# Tuning an antibody Fv against a DUF192 protein

The target is a DUF192 domain-containing protein from a bacterial endosymbiont of Escarpia laminata.

Target sequence: MPAFVGVADDQESRLRGLSFRKKLGVNEGLLFIFPQEKILHIWMLNVEIPLDVAFFDQDRKLINIHSMEPDDGEKSYPSAKPALYALEMPQGWFSRNHLTTGATLHLSRPPSAQTRRFFSQY

Starting Fv: VH: QVQLVQSGAEVKKPGSSVKVSCKASGGPEPFRILIISWVRQAPGQGLEWMGGIIVYRRKANYAQKFQGRVTITADESTSTAYMELSSLRSEDTAVYYCARIVNPFYMDVWGQGTTVTVSS VL: DIQMTQSPSSVSTSVGDRVTITCRASQDIKEYLAWYQQKPGKAPKLLIYDADNLESGVPSRFSGSGSGTDFTLTISTLQPEDFATYYCQQGESKPLTFGGGTKVDIK

A model of the two together, with the target as the first chain:
Amino acid sequence: MPAFVGVADDQESRLRGLSFRKKLGVNEGLLFIFPQEKILHIWMLNVEIPLDVAFFDQDRKLINIHSMEPDDGEKSYPSAKPALYALEMPQGWFSRNHLTTGATLHLSRPPSAQTRRFFSQY
Amino acid sequence: QVQLVQSGAEVKKPGSSVKVSCKASGGPEPFRILIISWVRQAPGQGLEWMGGIIVYRRKANYAQKFQGRVTITADESTSTAYMELSSLRSEDTAVYYCARIVNPFYMDVWGQGTTVTVSS
Amino acid sequence: DIQMTQSPSSVSTSVGDRVTITCRASQDIKEYLAWYQQKPGKAPKLLIYDADNLESGVPSRFSGSGSGTDFTLTISTLQPEDFATYYCQQGESKPLTFGGGTKVDIK
Repeated sequence: MPAFVGVADDQESRLRGLSFRKKLGVNEGLLFIFPQEKILHIWMLNVEIPLDVAFFDQDRKLINIHSMEPDDGEKSYPSAKPALYALEMPQGWFSRNHLTTGATLHLSRPPSAQTRRFFSQY
Repeated sequence: QVQLVQSGAEVKKPGSSVKVSCKASGGPEPFRILIISWVRQAPGQGLEWMGGIIVYRRKANYAQKFQGRVTITADESTSTAYMELSSLRSEDTAVYYCARIVNPFYMDVWGQGTTVTVSS
Repeated sequence: DIQMTQSPSSVSTSVGDRVTITCRASQDIKEYLAWYQQKPGKAPKLLIYDADNLESGVPSRFSGSGSGTDFTLTISTLQPEDFATYYCQQGESKPLTFGGGTKVDIK
């Protein structure tokens, strides 16, 4: 179950998210990485495509998933427990790959620090 | 970090309008991804949210109390948000603040405030 | 509209004291509560978001707790620079609403 994801690991990239994107590849997404484990919040402000978000704890175990529609940021979607990661994928991606609570996020990086790509293996 | 710098103090007569500006600068975030809100504080009183704008969508929302009297706009070319309050009355005398809203709807960056005095 | 009731409206206290301020929402706001500090002539400053998360640069003597309808801001050991007015604010629904404020004054 590989996914090809960008990384949002600083405040600017997390605020930008997938804003203004017109489409995603079927296995393309965005991985948010936060500096501390806490209840995370994701919104769809300036996001124009439907997405699902999965939250993962510091042990990279899936906590919960929300299905999200473009709504001009009217809703905030929280992690059910303290989380360190949020993974945004095309709507339905987690369901199609049979991913539920307790699934493990496996991260692989290219050798170059300038190319940060992460893959989900489940 | 983005900074919000507001226009200067204004003295207005009842029945007129005031337009306060809020210029964003200094942050890595483009102005168009911001939500800018407006909060006022009458002398000796608490804080009152008036409304805000999603800059990219040019979509403003208003507290019902101000619907019809307040207009909130933004100009991407100058990175500036505006709040205009019409049909001014003496009870509109207050300090008016702009602030950036972040998820989930709290204000992490504030302008310095603009004092508006409405007197005959 | 969600009404936010703050208490006390003021407190006279001394440096070194523990100060507790409460905020009650008229309906369930989950964890969507922020606390602000305001000094005379200055804009409000965010202290705490999501009920219990300390904003960057805020001293650890400040803490927040609560969920649902009842929330608390605590200053564990009051310092001279903490004399100010404190406001809670709910972020659950528009219009965003503030508590009436709590003025913390020197005794």

Binder residues carry H: for the heavy chain or L: for the light chain, and unprefixed residues belong to the target. Numbering is sequential along each chain rather than following an antibody scheme. All structures and outcomes here are model predictions, and none has been tested experimentally.

The starting design sits mostly on target loops. CDR-H1 reaches from the helix bearing Glu12 and Leu15 across to Phe20, Trp43 and Leu45. CDR-H2 meets Phe20, Leu45, Asn46 and Asp72, while CDR-H3 lies against His41 and Trp43. The light chain also touches His41, with polar links to Lys38 and Glu74. Each mutant is built on the current lead, the best design so far, and compared with it.

## H:N103P

H:Asn103, in CDR-H3, rests against target His41 and Trp43 and hydrogen-bonds to the His41 backbone and to Ser76. In simulations of the complex, the H:N103P mutant is predicted to bind less favorably than the starting design. Its position on the target is uncertain, but proline lacks the side-chain amide and restricts the backbone, and either could disrupt those bonds.

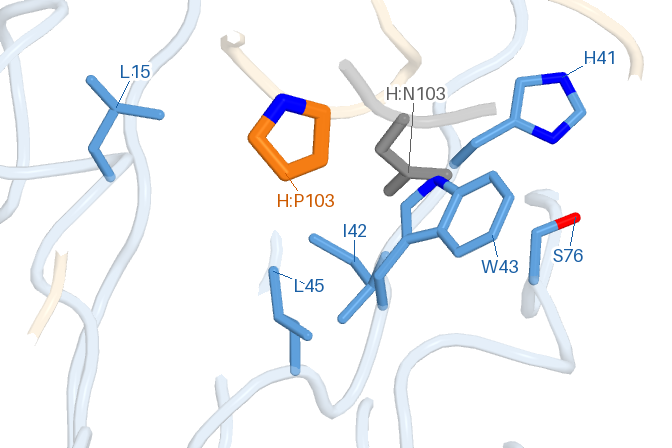
H:N103P near target His41, Trp43 and Ser76, with the old side chain gray, the new one orange and target residues blue, as in all close-ups. The close-ups each come from a single predicted structure, whose polar contacts are dashed; a bond that most other predictions lack is treated as absent in the text.

## H:Y56F and H:R57Y

In CDR-H2, H:Tyr56 contacts target Phe20 and Asn46, and H:Arg57 forms a salt bridge with Asp72. Should both changes be adopted, the target is expected to be held more weakly. No reliable binding geometry emerges. Losing the charge opposite Asp72 is a plausible cause, though the missing tyrosine hydroxyl may also matter.

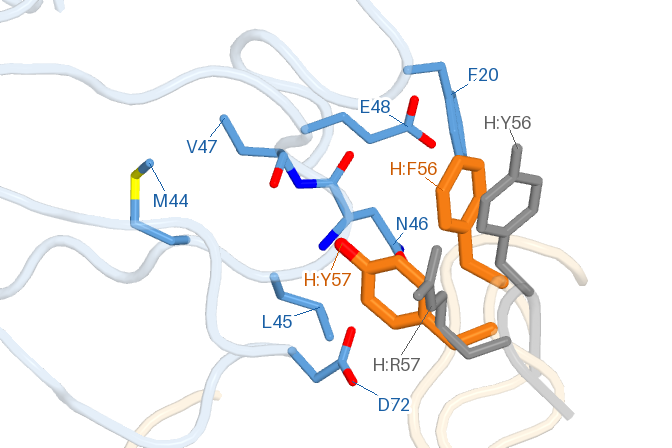
H:Y56F and H:R57Y, laid onto the earlier design's pose, near target Phe20, Asn46, Glu48 and Asp72.

## L:E31D

L:Glu31, in CDR-L1, lies against target His41. The binder bearing L:E31D is predicted to engage the target less tightly than the current lead does. Aspartate keeps the charge but is one carbon shorter, so it may reach the histidine less well. The model cannot place this mutant securely, which leaves that explanation tentative.

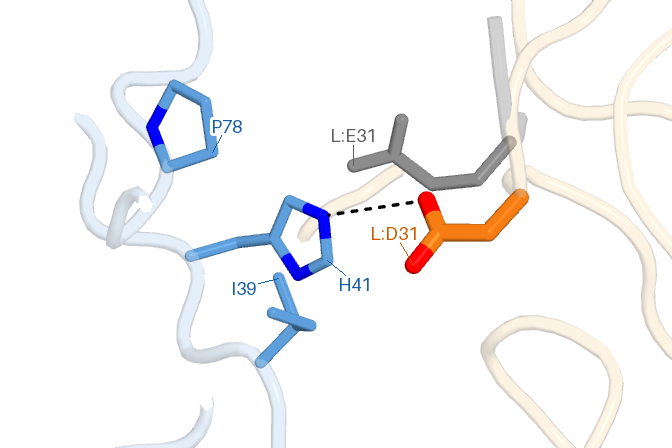
L:E31D beside target Ile39, His41 and Pro78.

## H:P30M

H:Pro30, in CDR-H1, only grazes Arg16 on the target helix. H:P30M makes predicted binding stronger. The methionine settles against Glu12, while H:Pro28 gives up its contact with that residue. A longer, flexible side chain may reach the helix more easily, and removing a proline may let the loop adjust. This mutant becomes the current lead.

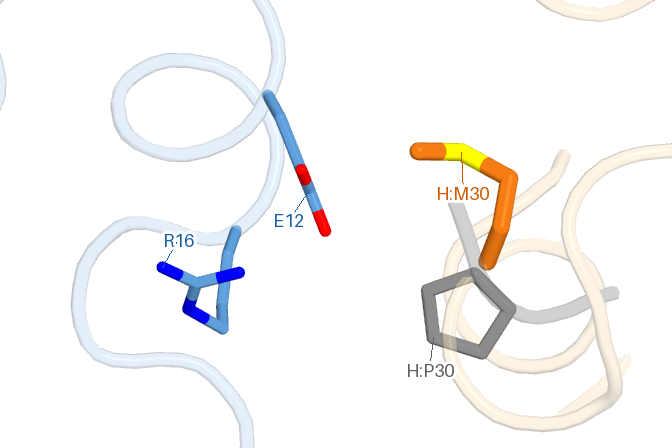
H:P30M beside target Glu12 and Arg16.

## H:R32L and H:N103P

H:Arg32, in CDR-H1, leans on target Phe20, and H:Asn103 still bonds to His41 and Ser76. In comparison to the current lead, the double mutant shows a loss of predicted affinity, and its contacts cannot be assigned with confidence. H:N103P was unfavorable alone and could account for the result, so little can be concluded about the leucine.

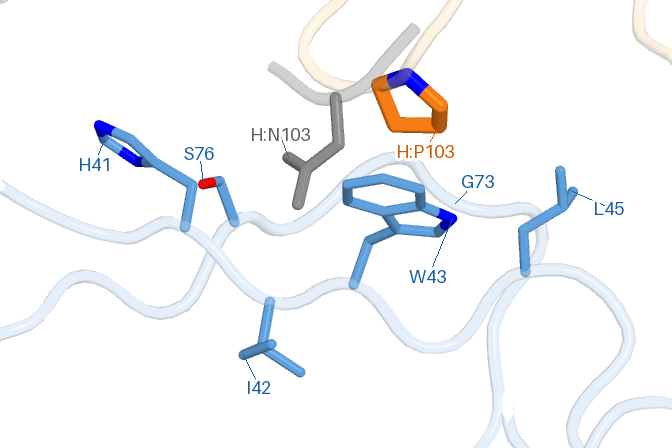
H:N103P among target His41, Trp43, Leu45 and Ser76.

## L:E31D with H:Met30 in place

In the current lead, L:Glu31 only brushes target His41. It seems that the L:E31D mutant, as modelled, now binds about as strongly as the lead. The aspartate lightly touches Ile39 and His41. Shortening this side chain may cost little when its contact is already marginal, a reminder that one change can fare differently in different backgrounds. The glutamate stays.

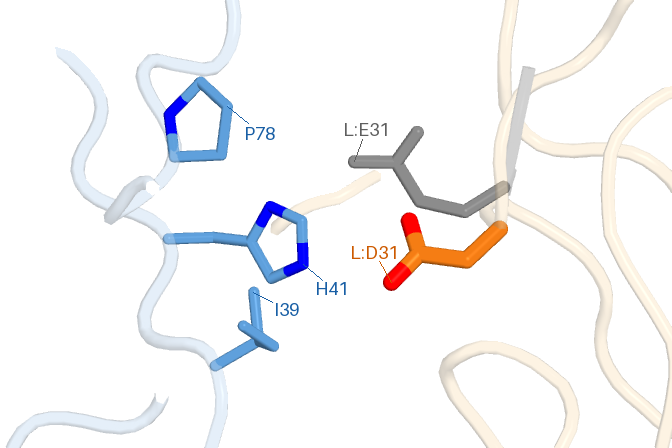
L:E31D near target Ile39 and His41.

## H:N103V

This change puts valine in place of H:Asn103, which contacts target His41, Trp43 and Ser76. In simulations, the mutant is predicted to bind far less favorably than the current lead and has no well-defined placement. Valine is close to asparagine in size, but its branched, nonpolar side chain cannot hydrogen-bond. Together with the proline result, this suggests that the site needs the polar amide.

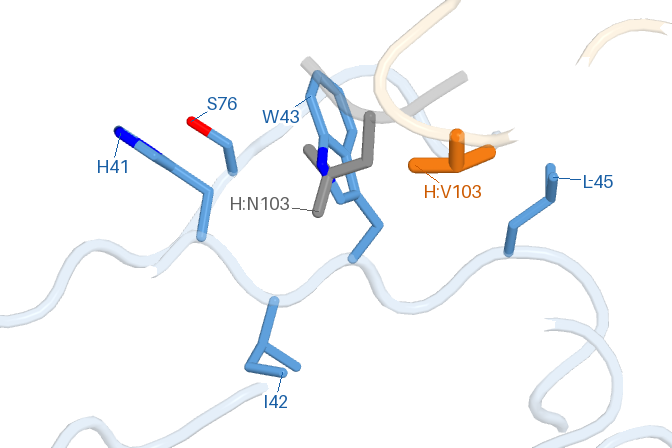
H:N103V facing target His41, Trp43 and Ser76.

## H:R32L and H:I101L

H:Arg32 contacts target Phe20, while H:Ile101 in CDR-H3 just skims Trp43. Should this pair be adopted, the target is predicted to be held about equally tightly. H:Leu32 keeps the Phe20 contact and adds a backbone hydrogen bond to Asn46, and H:Leu101 remains peripheral. Phe20 probably needs only a hydrocarbon surface here, which both leucine and the stem of arginine provide. Neither change is kept.

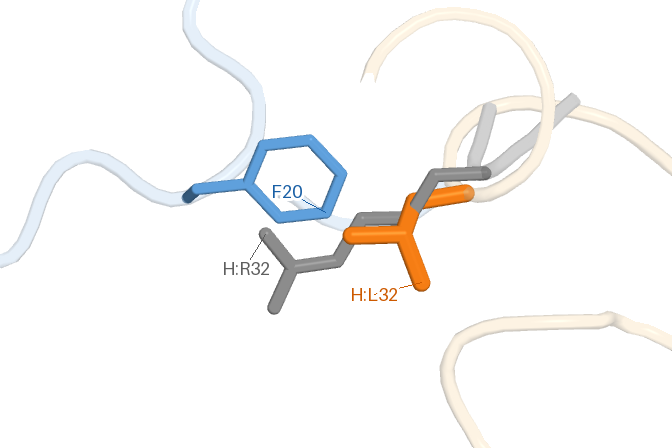
H:R32L against target Phe20.

## H:F105Q

H:Phe105, in CDR-H3, rests on target Trp43. The binder bearing H:F105Q is expected to engage the target about as tightly as the current lead does. Glutamine makes only glancing contact with Trp43 and Gly73, and H:Pro104 loses its contact with His41. The contacts do not explain why this costs so little, though the aromatic ring appears dispensable. The lead is unchanged.

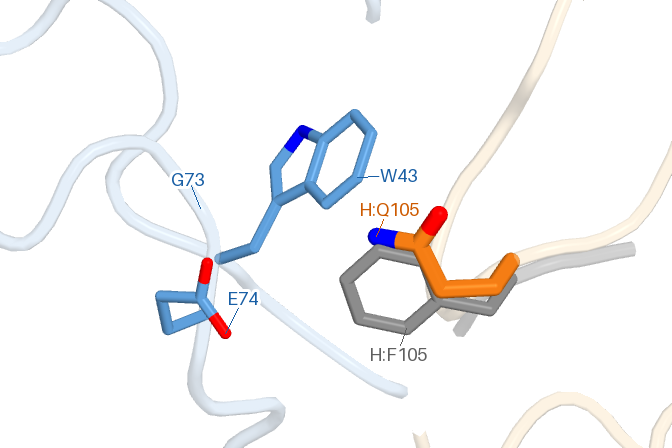
H:F105Q near target Trp43, Gly73 and Glu74.

## H:I54L

H:Ile54, in CDR-H2, sits against target Leu45 and Asp72. H:I54L makes essentially no difference to computed binding. Leucine touches the same two residues, suggesting that this spot accepts an aliphatic side chain of this size wherever it branches. Isoleucine is retained.

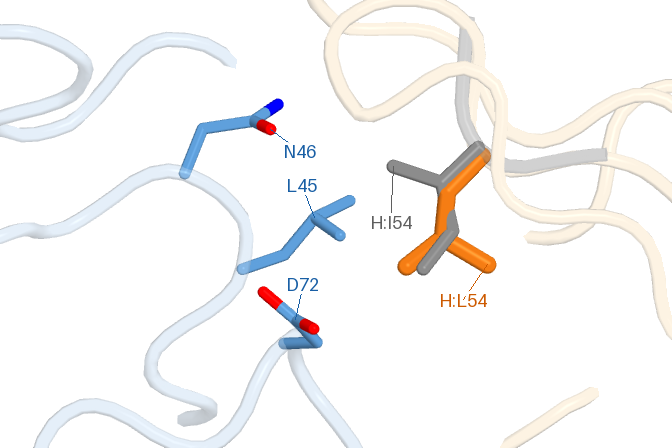
H:I54L beside target Leu45, Asn46 and Asp72.

## H:I54L and L:L54D

The same change opposite target Leu45 and Asp72 is now paired with one at L:Leu54, a CDR-L2 residue with no lasting target contact. In comparison to the current lead, the mutant shows no real change in predicted affinity. H:Leu54 again keeps both contacts, and L:Asp54 finds no steady partner, which is probably why its charge has little effect. Neither is carried forward.

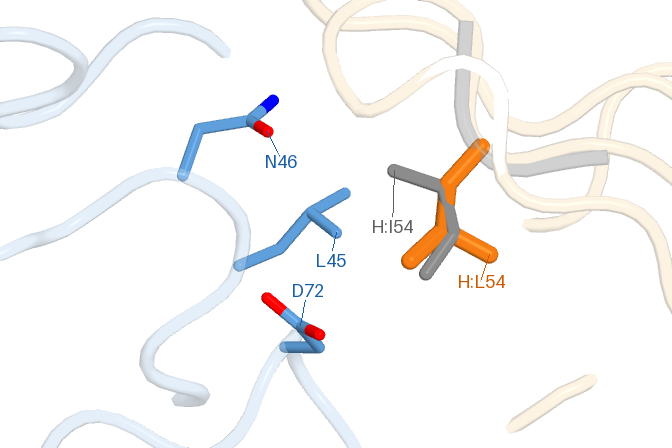
H:I54L next to target Leu45 and Asp72.

## H:I33F

H:Ile33, in CDR-H1, nestles against target Leu15, Arg16 and Phe20. The H:I33F mutant is predicted to bind less strongly than the current lead. Its pose is unresolved. The surroundings are largely hydrophobic, but a rigid phenyl ring may be too bulky for the space between the helix and Phe20.

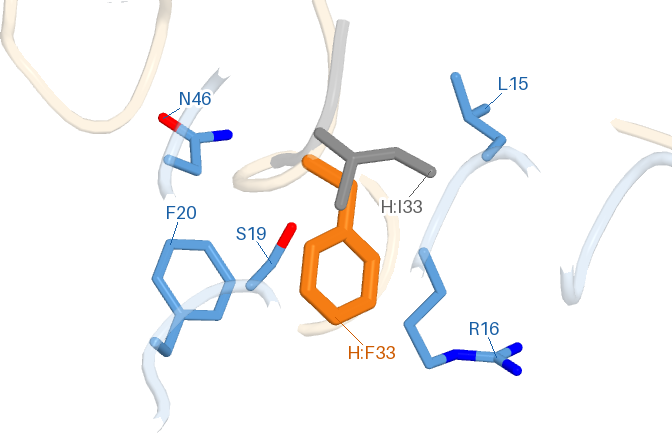
H:I33F among target Leu15, Arg16, Phe20 and Asn46.

## H:I33T and H:P104T

Threonines replace both H:Ile33, which touches target Leu15, Arg16 and Phe20, and H:Pro104, which touches His41. In simulations, this mutant is predicted to bind more favorably than the current lead. H:Thr33 keeps only the Phe20 contact, and H:Thr104 stays against His41. Elsewhere, H:Tyr56 gains contact with Glu48 and L:Glu31 hydrogen-bonds to His41.

A smaller residue in CDR-H1 or a more flexible CDR-H3 may let the neighbors settle better, but neither change can be credited alone. Both enter the new lead.

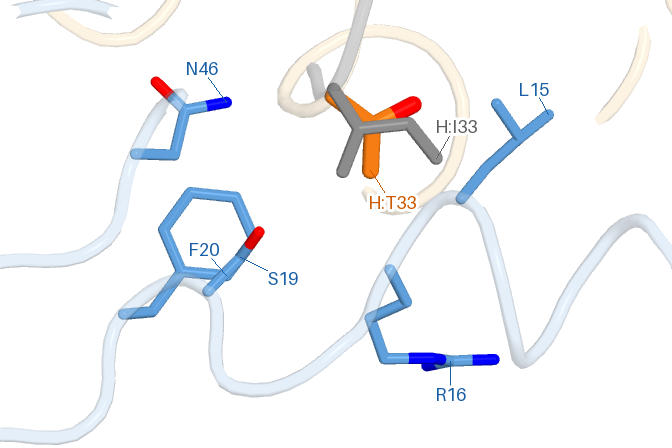
H:I33T near target Leu15, Arg16, Phe20 and Asn46.

## H:I35Y

H:Ile35, in CDR-H1, meets target Trp43 and Leu45. Should H:I35Y be adopted, the target is expected to be held more tightly. Tyrosine keeps both contacts, and the H:Thr33 backbone gains a hydrogen bond to Asn46. The broad ring probably covers this hydrophobic patch more fully, so this site seems to have room that position H:33 lacks. The mutant becomes the current lead.

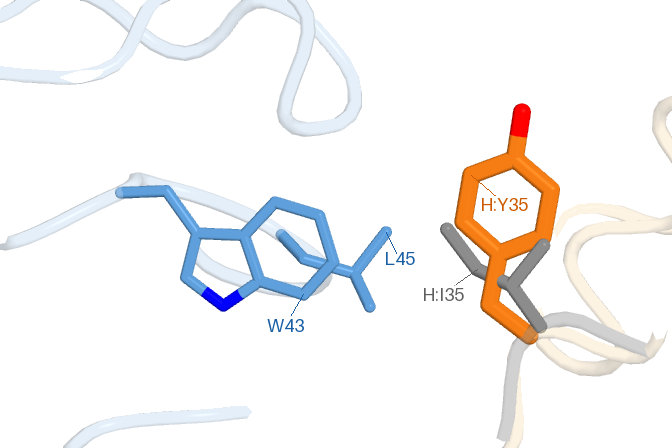
H:I35Y against target Trp43 and Leu45.

## H:R100N and L:N53D

In the current lead, H:Arg100 in CDR-H3 forms a salt bridge with target Glu12, and L:Asn53 in CDR-L2 touches and hydrogen-bonds to Lys38. The binder bearing both changes is predicted to engage the target less tightly.

L:Asp53 makes a salt bridge with Lys38 and H:Phe105 picks up Gly73. However, H:Asn100 has no steady target contact, and the bond from H:Thr33 to Asn46 disappears. The new ion pair, which replaces an existing hydrogen bond, apparently cannot offset these losses.

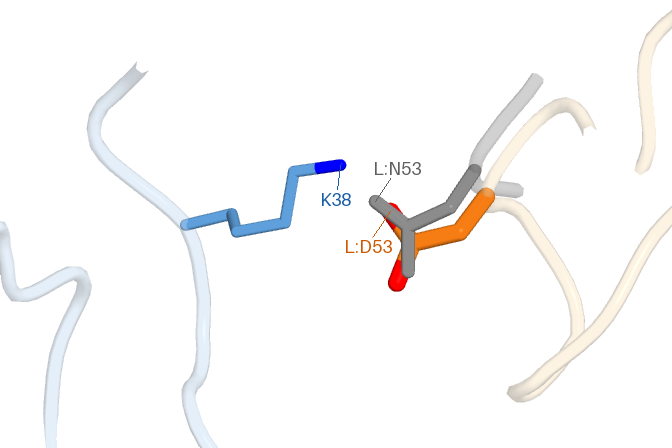
L:N53D beside target Lys38.

## H:R100H and H:N103W

Both changes fall in CDR-H3, where H:Arg100 pairs with target Glu12 and H:Asn103 bonds to His41 and Ser76. Together they make computed binding much weaker, and no dependable pose is found. Histidine is shorter than arginine and mostly neutral, while tryptophan puts a large ring where a small amide fitted. Both could contribute to the loss.

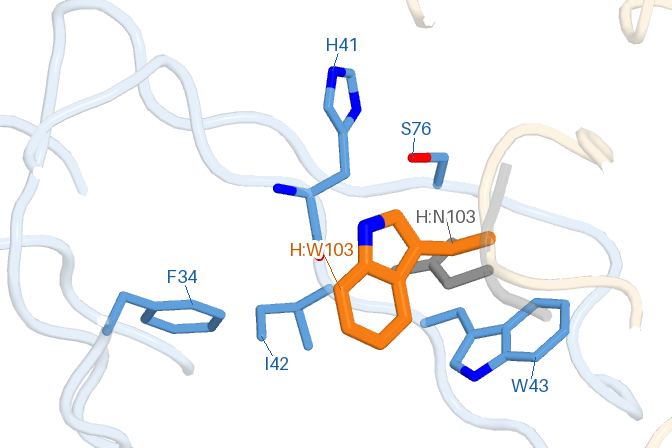
H:N103W among target His41, Trp43 and Ser76.

## H:R100H and L:Y32S

Here the change at H:Arg100, the partner of target Glu12, accompanies one at L:Tyr32, whose CDR-L1 ring lies against His41. In comparison to the current lead, the mutant shows a large loss of predicted affinity.

H:His100 touches Leu15 but forms no salt bridge, although H:Met30 regains a contact with Glu12 that had lapsed in the lead. L:Ser32 loses steady contact with the target. The hydrogen bonds from H:Asn103 to Ser76 and from L:Glu31 to His41 also vanish. The tyrosine may help organize this polar cluster, but its role cannot be separated from the arginine's.

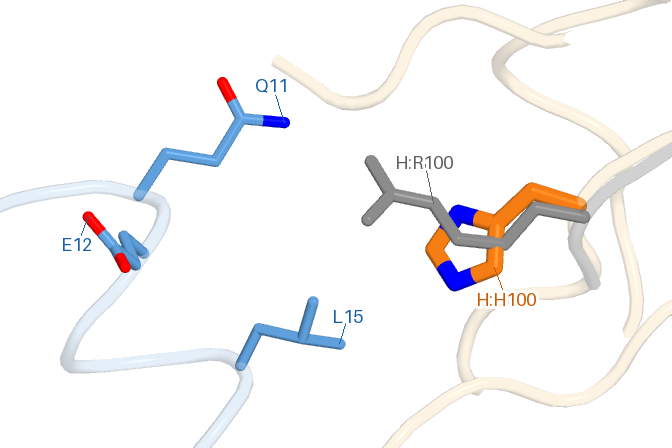
H:R100H near target Gln11, Glu12 and Leu15.

## The final design

The best design carries H:P30M, H:I33T, H:I35Y and H:P104T. It is predicted to bind far better than the starting design, with a confidently modelled interface.

Final Fv: VH: QVQLVQSGAEVKKPGSSVKVSCKASGGPEMFRTLYISWVRQAPGQGLEWMGGIIVYRRKANYAQKFQGRVTITADESTSTAYMELSSLRSEDTAVYYCARIVNTFYMDVWGQGTTVTVSS VL: DIQMTQSPSSVSTSVGDRVTITCRASQDIKEYLAWYQQKPGKAPKLLIYDADNLESGVPSRFSGSGSGTDFTLTISTLQPEDFATYYCQQGESKPLTFGGGTKVDIK

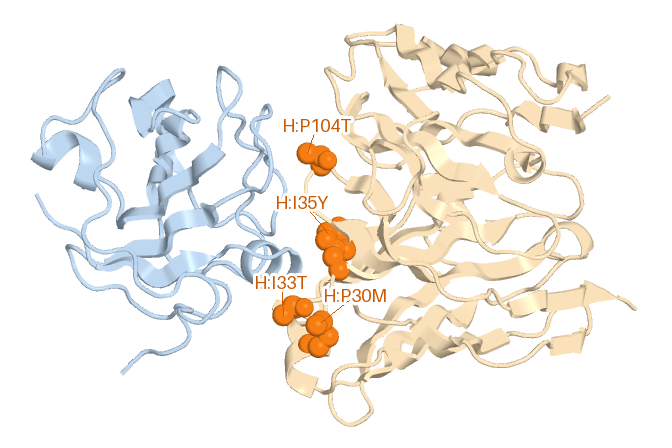
The final complex, with the target pale blue, the binder pale orange and side chains that differ from the start shown as orange spheres.

## What this target wants

The predictions favor a polar network around target His41. Its clearest requirement is asparagine at H:103, bonding to the His41 backbone and Ser76. Proline and valine fare poorly there, as does tryptophan in a double mutant. L:Glu31, L:Tyr32, L:Asp50 and H:Thr104 complete the surroundings of the histidine.

On the hydrophobic surfaces, the models favor matching size to the site. Tyrosine at H:35 suits Trp43 and Leu45, whereas H:33, beside Phe20, disfavors phenylalanine and accepts a small threonine, tested only alongside H:Thr104. Methionine is preferred to proline at H:30, although it makes no firm contact in the final complex.

The target's acidic residues are met by positive charges: H:Arg100 at Glu12, H:Arg57 and H:Lys59 at Asp72, and L:Lys94 at Glu74. H:Tyr56 adds a hydrogen bond to Glu48. Every mutant lacking H:Arg57 or H:Arg100 is predicted to bind more weakly, though each carries a second change. Positions H:32, H:54, H:101, H:105 and L:54 appear more tolerant of the substitutions tried. Overall, the predictions favor refining the fit of CDR-H1 while avoiding changes that strip away these salt bridges or the hydrogen bonds around His41.